The target is a response regulator from Alphaproteobacteria, possibly a single domain of the full protein. Its binding site lies mainly on a helix carrying both leucines and glutamates, and extends to a neighboring proline-containing loop and the start of another helix.

Target sequence: MKVLVLEDDELLASLLAEELSEAGYEVLGPAETVAGAFGIIAQGQMPDLALVDIRLRYGSRGTEFVKEARERFDFPCIFVSAEASEAFLHRHLALGYIGKPYPPAHIVECVAMAEEMIEGRQPERIPEGFHLFA

Starting binder, a 65-residue minibinder: SIFFEFYLALADKDFDRARQILKDIEKSKDKKLRALYRIGKVVLKKGGKVETYERAVELARDEIN

This is the structural model for those sequences.
């Protein structure tokens, strides 16, 4: 499964990518900007799932990426957010959100749950720190 | 601790030693050593700076404790 990571903290993004790669997922990017994330897709690297930090550098918002991606593509998204209210305002755009701060190892559990949902199965449990919409 | 051993290898710019430490723990199933392995790989790829290592350890603090 191909997972796009949109996270502007380059070191954190690299650590998340290493966690996901060790678990057997293919990581696209990571991208630091909305433009960078769309650039990856434009190069022919279509994600199966996007993990998107809502707040990005220079006032940019990951919700901008998700809004446009939902209009143009079919892959689901998961938000990463320090503020539950901001994720909830955009709840129609994502499967759910992961609250900050979070243990990076929990990303693997969250992605595994999303993979089950994409394949049409009901997940056996909701990982701690994950907040499912719907 | 082995985390401090890795720190010293980076501080000395002894990247052969740093890589050997990671090789020694590569197959470990211990969660803390797995975290060090992942952190160490990322840090060495980014130039092996002590500052980067310290920040990576801080970001992964919950995995290490």
């Amino acid at each position: 499964m191909k997972v796009l990571v949109l996270e502007d903290d380059e070191l954190l993004a690299s650590l998340l990518a290493e966690e996901l790669s060790e678990a057997g997922y293919e990581v696209l990017g990571p991208a630091e900007t909305v433009a960078g994330a769309f650039g990856i897709i434009a190069q022919g690297q279509m994600p199966d799932l996007a993990l998107v930090d809502i707040r990005l550098r220079y006032g940019s918002r990951g919700t901008e990426f998700v809004k446009e991606a939902r209009e143009r593509f079919d892959f689901p998204c998961i938000f990463v957010s320090a503020e539950a209210s901001e994720a909830f305002l955009h709840r129609h755009l994502a499967l759910g959100y992961i609250g900050k701060p979070y243990p990076p190892a929990h990303i693997v559990e969250c992605v595994a749950m999303a993979e089950e949902m994409i394949e049409g199965r009901q997940p056996e449990r909701i990982p701690e720190g994950f907040h499912l919409f719907a | 601790s082995i985390f401090f051993e890795f720190y010293l290898a980076l501080a000395d710019k002894d990247f052969d030693r740093a890589r050997q430490i990671l090789k020694d723990i590569e197959k470990s199933k211990d969660k803390k050593l797995r975290a060090l392995y992942r952190i160490g790989k990322v840090v060495l790829k980014k130039g092996g700076k002590v500052e980067t290592y310290e920040r990576a350890v801080e970001l992964a603090r919950d995995e290490i404790n």

The binder meets the site with helices 3 and 4. On helix 3, R34, R38, K41 and K46 form salt bridges with target glutamates, while V42 rests against the target's S14, L15 and E18. On helix 4, T52, R55, A56 and L59 gather around target L11, and D62 and E63 reach target P103 and A105.

All structures and effects here come from computational prediction, and none has been confirmed by experiment. Each design mutates the incumbent, the best binder so far, and is compared with it.

## Design 1: helix 2

I25V is predicted to be neutral. The mutation shortens a side chain on the binder's helix 2, where neither isoleucine nor valine makes lasting contact with the target. The starting binder remains the incumbent.

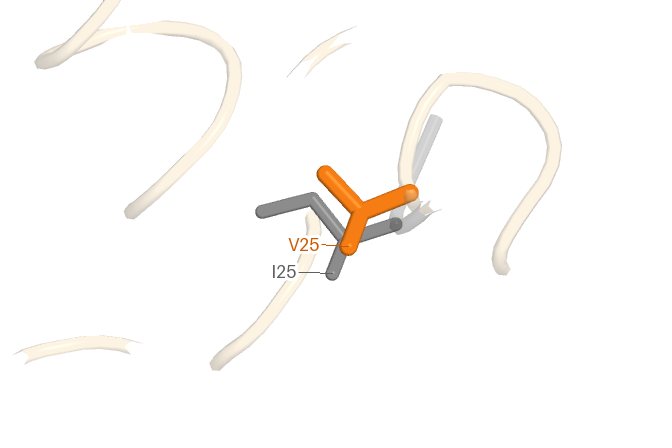
I25V, with no target residue near enough to draw; close-ups show the old side chain in gray, the new one in orange and target residues in blue. The close-ups each come from a single predicted structure, whose polar contacts are dashed; a bond that most other predictions lack is treated as absent in the text.

## Design 2: three charged positions

K41E+R55K+E63D is predicted to diminish binding sharply, and no reliable complex emerges. Binder K41 pairs with target E18, so a glutamate there would turn attraction into repulsion. The other mutations keep their charges but shorten the reach of R55 toward target D9 and of E63 toward the backbone of target A105. The charge reversal is a plausible culprit, though it is not tested alone.

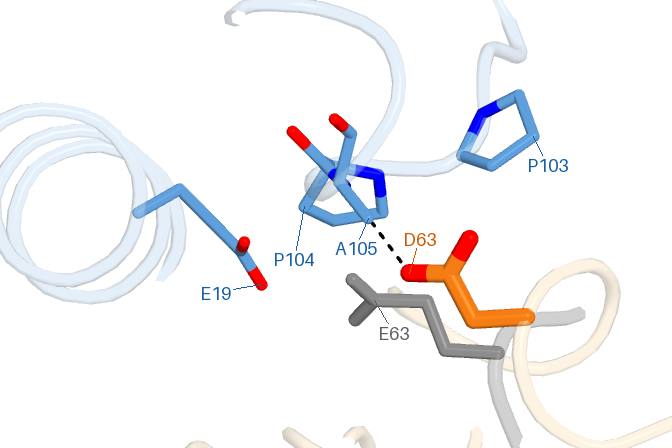
E63D, with target E19, P103, P104 and A105.

## Design 3: helices 1 and 2

L8K+E26K is predicted to be harmless but brings no gain. Neither position engages the target before or after mutation. Making the binder more positive away from the interface apparently does little, even against an acidic site.

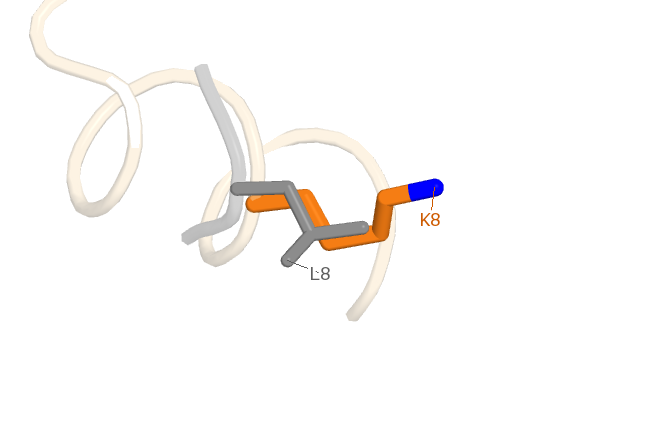
L8K, with no target residue near enough to draw.

## Design 4: along helix 4

L59M+D62S comes out level with the incumbent in the prediction. Methionine keeps the leucine's contacts with target L11, L12 and L15 and also reaches P104. Serine only grazes target P103, against which the aspartate rests. Position 59 evidently accepts another flexible hydrophobic residue, but neither mutation is retained.

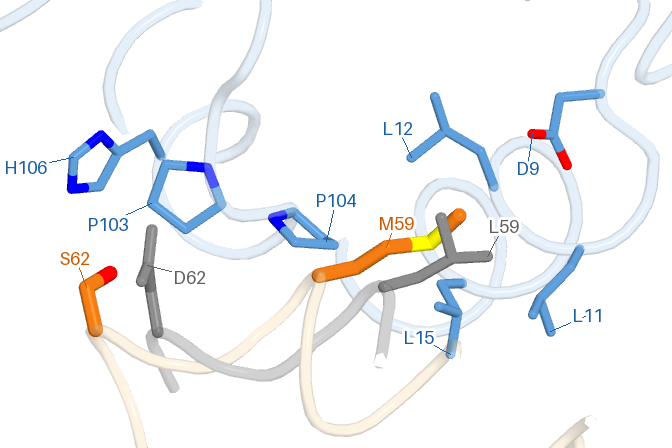
L59M+D62S, with target residues including L11, L12, L15, P103 and P104.

## Design 5: aromatic side chains

V42Y+D62W is computed to be strongly unfavorable, leaving the binder without a credible placement. Binder V42 sits against S14, L15 and E18 of the target helix, and D62 against target P103. Large rings may not fit where these short side chains do, although either mutation could be responsible.

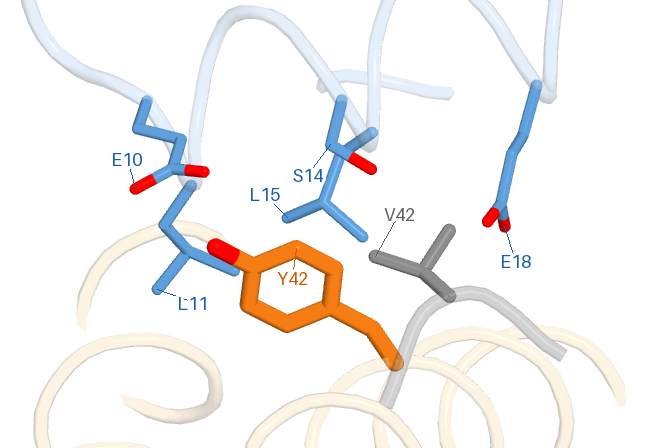
V42Y, with target E10, L11, S14, L15 and E18.

## Design 6: a loop and helix 4

K27E+A60N+R61K is predicted to leave binding essentially unchanged. Binder positions 27 and 61 stay clear of the target, whereas N60 reaches target P104, which alanine does not. Meanwhile L59 loses touch with target L12, and E63 loses its hydrogen bond to the target's A105 backbone. The gain and losses may offset each other, and the incumbent stays.

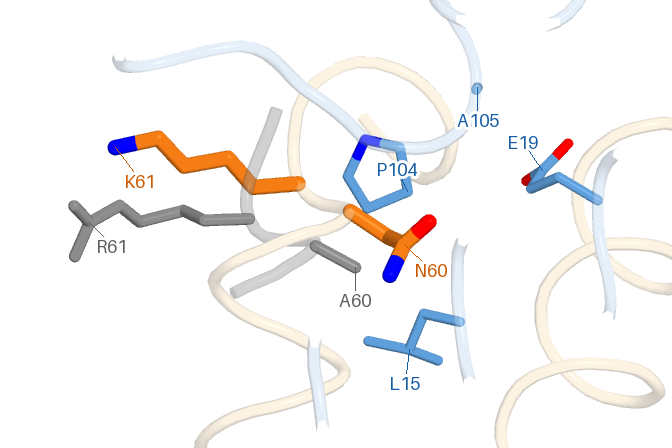
A60N+R61K, with target L15, E19, P104 and A105.

## Design 7: position 59

L59R is predicted to be severely deleterious, and the complex can no longer be modelled with confidence. Binder L59 nestles among target L11, L12 and L15. Arginine would bring a charge into this nonpolar patch, giving up favorable contact with water. That likely explains why it fares so differently from methionine.

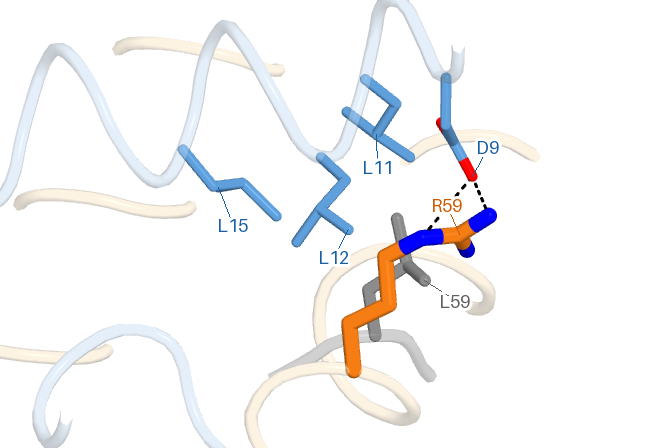
L59R, with target D9, L11, L12 and L15.

## Design 8: helices 2 and 4

I25V+A60M is predicted to boost binding and becomes the incumbent. V25 remains away from the target and was neutral alone, which points to M60. The methionine extends to target P104, while E63 gives up its hydrogen bond to the A105 backbone. Asparagine also reached this proline in design 6 without net benefit, suggesting that a longer, nonpolar side chain suits the ring better.

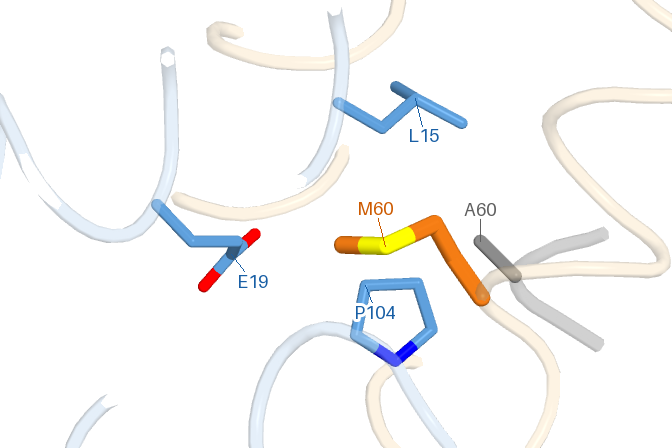
A60M, with target L15, E19 and P104.

## Design 9: helices 3 and 4

R38K+I39W+R55M comes out far behind in the prediction, with no dependable binding arrangement. In the incumbent, R38 lies along target E18, E19 and E22 and pairs with E19, I39 just brushes target L15, and R55 pairs with target D9 while covering L11. Lysine offers a smaller charged group, tryptophan adds bulk, and methionine cannot form a salt bridge. Their separate effects are unknown.

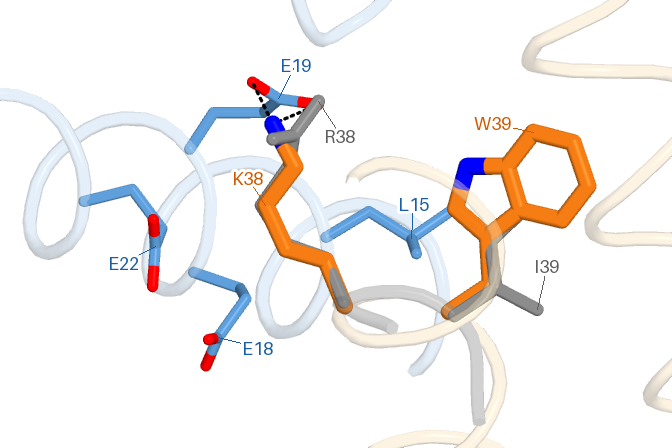
R38K+I39W, with target L15, E18, E19 and E22.

## Design 10: around the target leucines

V42H+R55K+L59F is predicted to be very harmful, and the binder finds no convincing position. Binder V42 and L59 both touch target L15, while R55 and L59 share L11. Rigid rings at 42 and 59 could crowd this surface, and lysine might pair less well with target D9. As in design 5, a ring at 42 accompanies the loss without being shown to cause it.

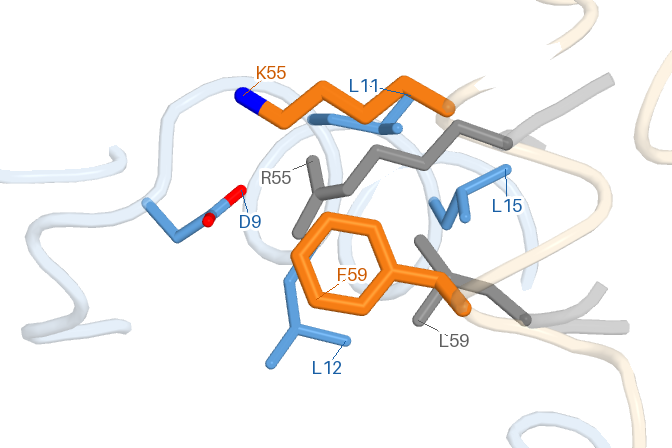
L59F+R55K, with target D9, L11, L12 and L15.

## Design 11: helices 1 and 4

A11E+V57L+E63R is predicted to be beneficial, and all three mutations pass into the new incumbent. Binder positions 11 and 57 have no persistent target contact in either form. R63 keeps the contact with target A105 and adds a salt bridge to target E19, near which the starting glutamate placed a like charge. M60 now also touches target L15 and E19, while R38 no longer lies against E19. The charge reversal is the likeliest source of the gain, but no design isolates it.

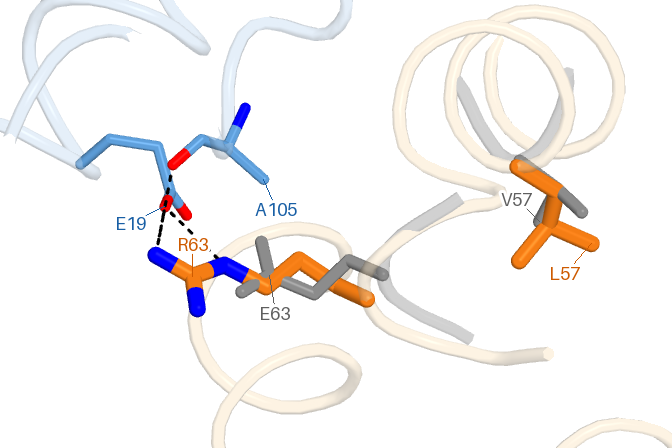
E63R+V57L, with target E19 and A105.

## Design 12: position 39

With I39F, the design comes out far behind in the prediction. Phenylalanine, like isoleucine, makes only glancing contact with target L15. Elsewhere, binder R34 and R38 lose their salt bridges to target E22 and A56 loses contact with L15, although R38 settles against E19 again. The ring seems to disturb the surrounding interface while adding little of its own.

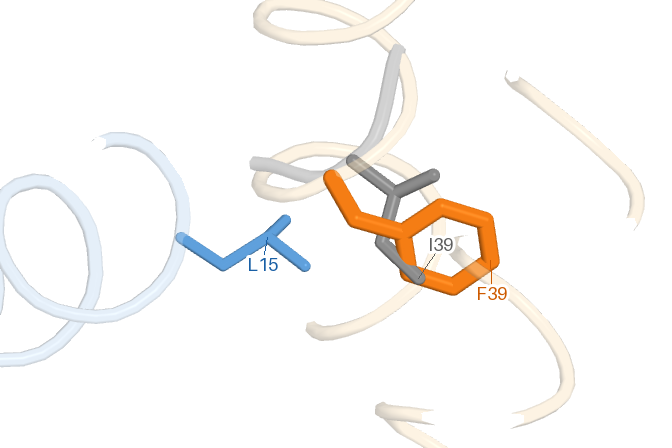
I39F, with target L15.

## Design 13: charges on helix 3

I39K+K46E is computed to be highly unfavorable and yields no trustworthy complex. Binder K46 pairs with target E10, hydrogen-bonds to S14 and leans on L11. A glutamate would face E10 with the same charge, while K39 would place a charge near the nonpolar target L15. Either could account for the result.

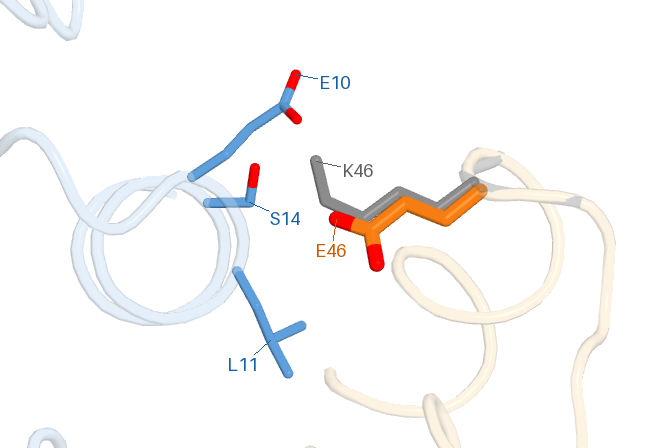
K46E laid onto the incumbent's pose, with target E10, L11 and S14.

## Design 14: position 46

K46L is predicted to be helpful and gives the next incumbent. Leucine stays against target E10 and L11 but forfeits the salt bridge to E10 and the hydrogen bond to S14, and binder A56 loses contact with target L15. The contacts alone do not explain the gain. Possibly a nonpolar side chain covers L11 better, and the lysine's polar interactions were worth little in competition with water.

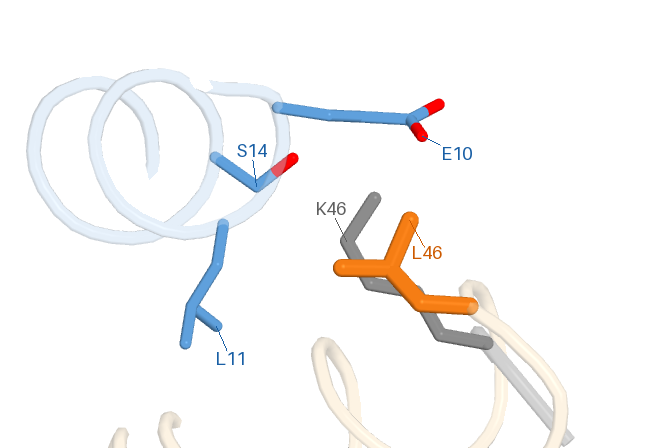
K46L, with target E10, L11 and S14.

## Design 15: three arginines

R34E+R38E+R55M is predicted to diminish binding greatly, with no well-defined complex. Binder R34 pairs with target E22, R38 with E19 and E22, and R55 with D9. All these salt bridges become impossible, and the new glutamates would confront an acidic surface. Repulsion is a reasonable explanation, though the share of each mutation is unresolved.

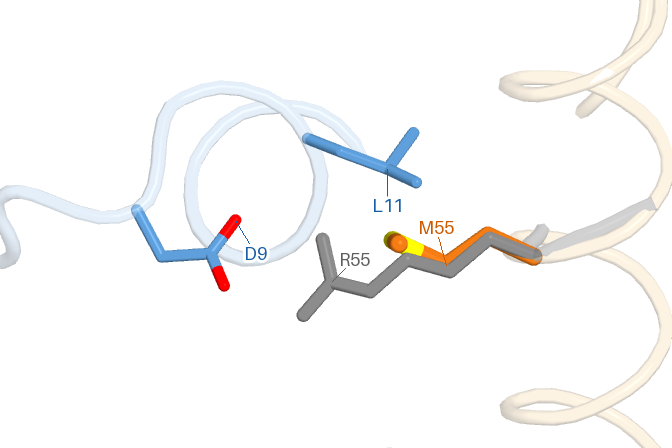
R55M laid onto the incumbent's pose, with target D9 and L11.

## Design 16: the face of helix 4

A56V+L59E+R63L is predicted to be strongly deleterious, and the binder's placement becomes uncertain. Valine adds bulk where A56 meets target L11. Glutamate puts a charge where L59 contacts target L11, L15 and P104, and leucine at 63 cannot pair with target E19. The loss agrees with the intolerance of charge suggested by L59R, but all three mutations may contribute.

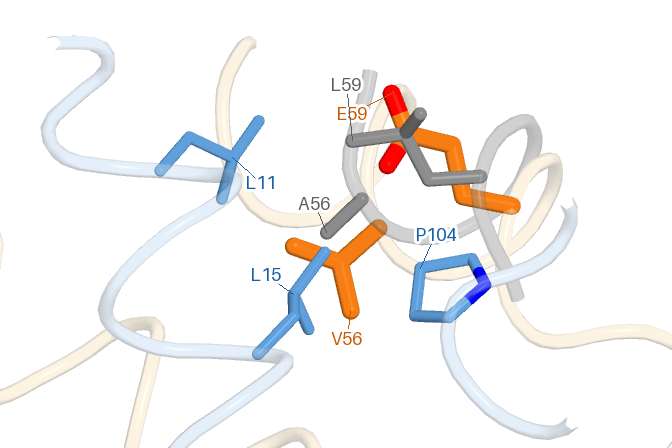
L59E+A56V, with target L11, L15 and P104.

## What the target asks of a binder

The best binder is design 14, which carries A11E+I25V+K46L+V57L+A60M+E63R. It comes out far ahead of the start in the prediction, with a confidently modelled interface.

Final sequence: SIFFEFYLALEDKDFDRARQILKDVEKSKDKKLRALYRIGKVVLKLGGKVETYERALELMRDRIN

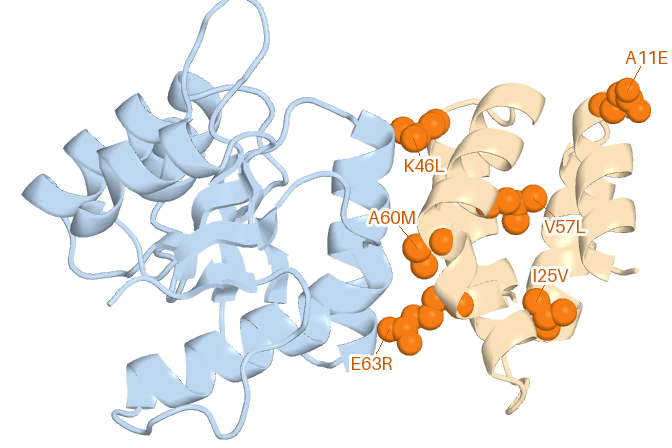
The final complex, with the target in pale blue, the binder in pale orange and the side chains that differ from the start as orange spheres.

The predictions favor a nonpolar center over target L11, L15 and P104, built from binder V42, L46, T52, A56, L59 and M60. Position 59 suits leucine or methionine, position 60 favors methionine over alanine, and position 46 favors leucine even at the cost of a salt bridge.

Around this center, the predictions favor positive side chains facing the target's acids: R34 and R38 at E22, R38 and R63 at E19, K41 at E18, and R55 at D9. The evidence for these comes from combined mutations, so their individual worth is uncertain. At the edge, binder D62 touches target P103 and hydrogen-bonds to H106, though a design with serine there was neutral.

The clearest things to avoid are arginine at 59 and phenylalanine at 39, each predicted to be very harmful alone. Combined mutations also argue, less directly, against rings at 42, glutamate at 59, and acidic residues opposite the target's glutamates. Mutations confined to positions away from the interface make little predicted difference.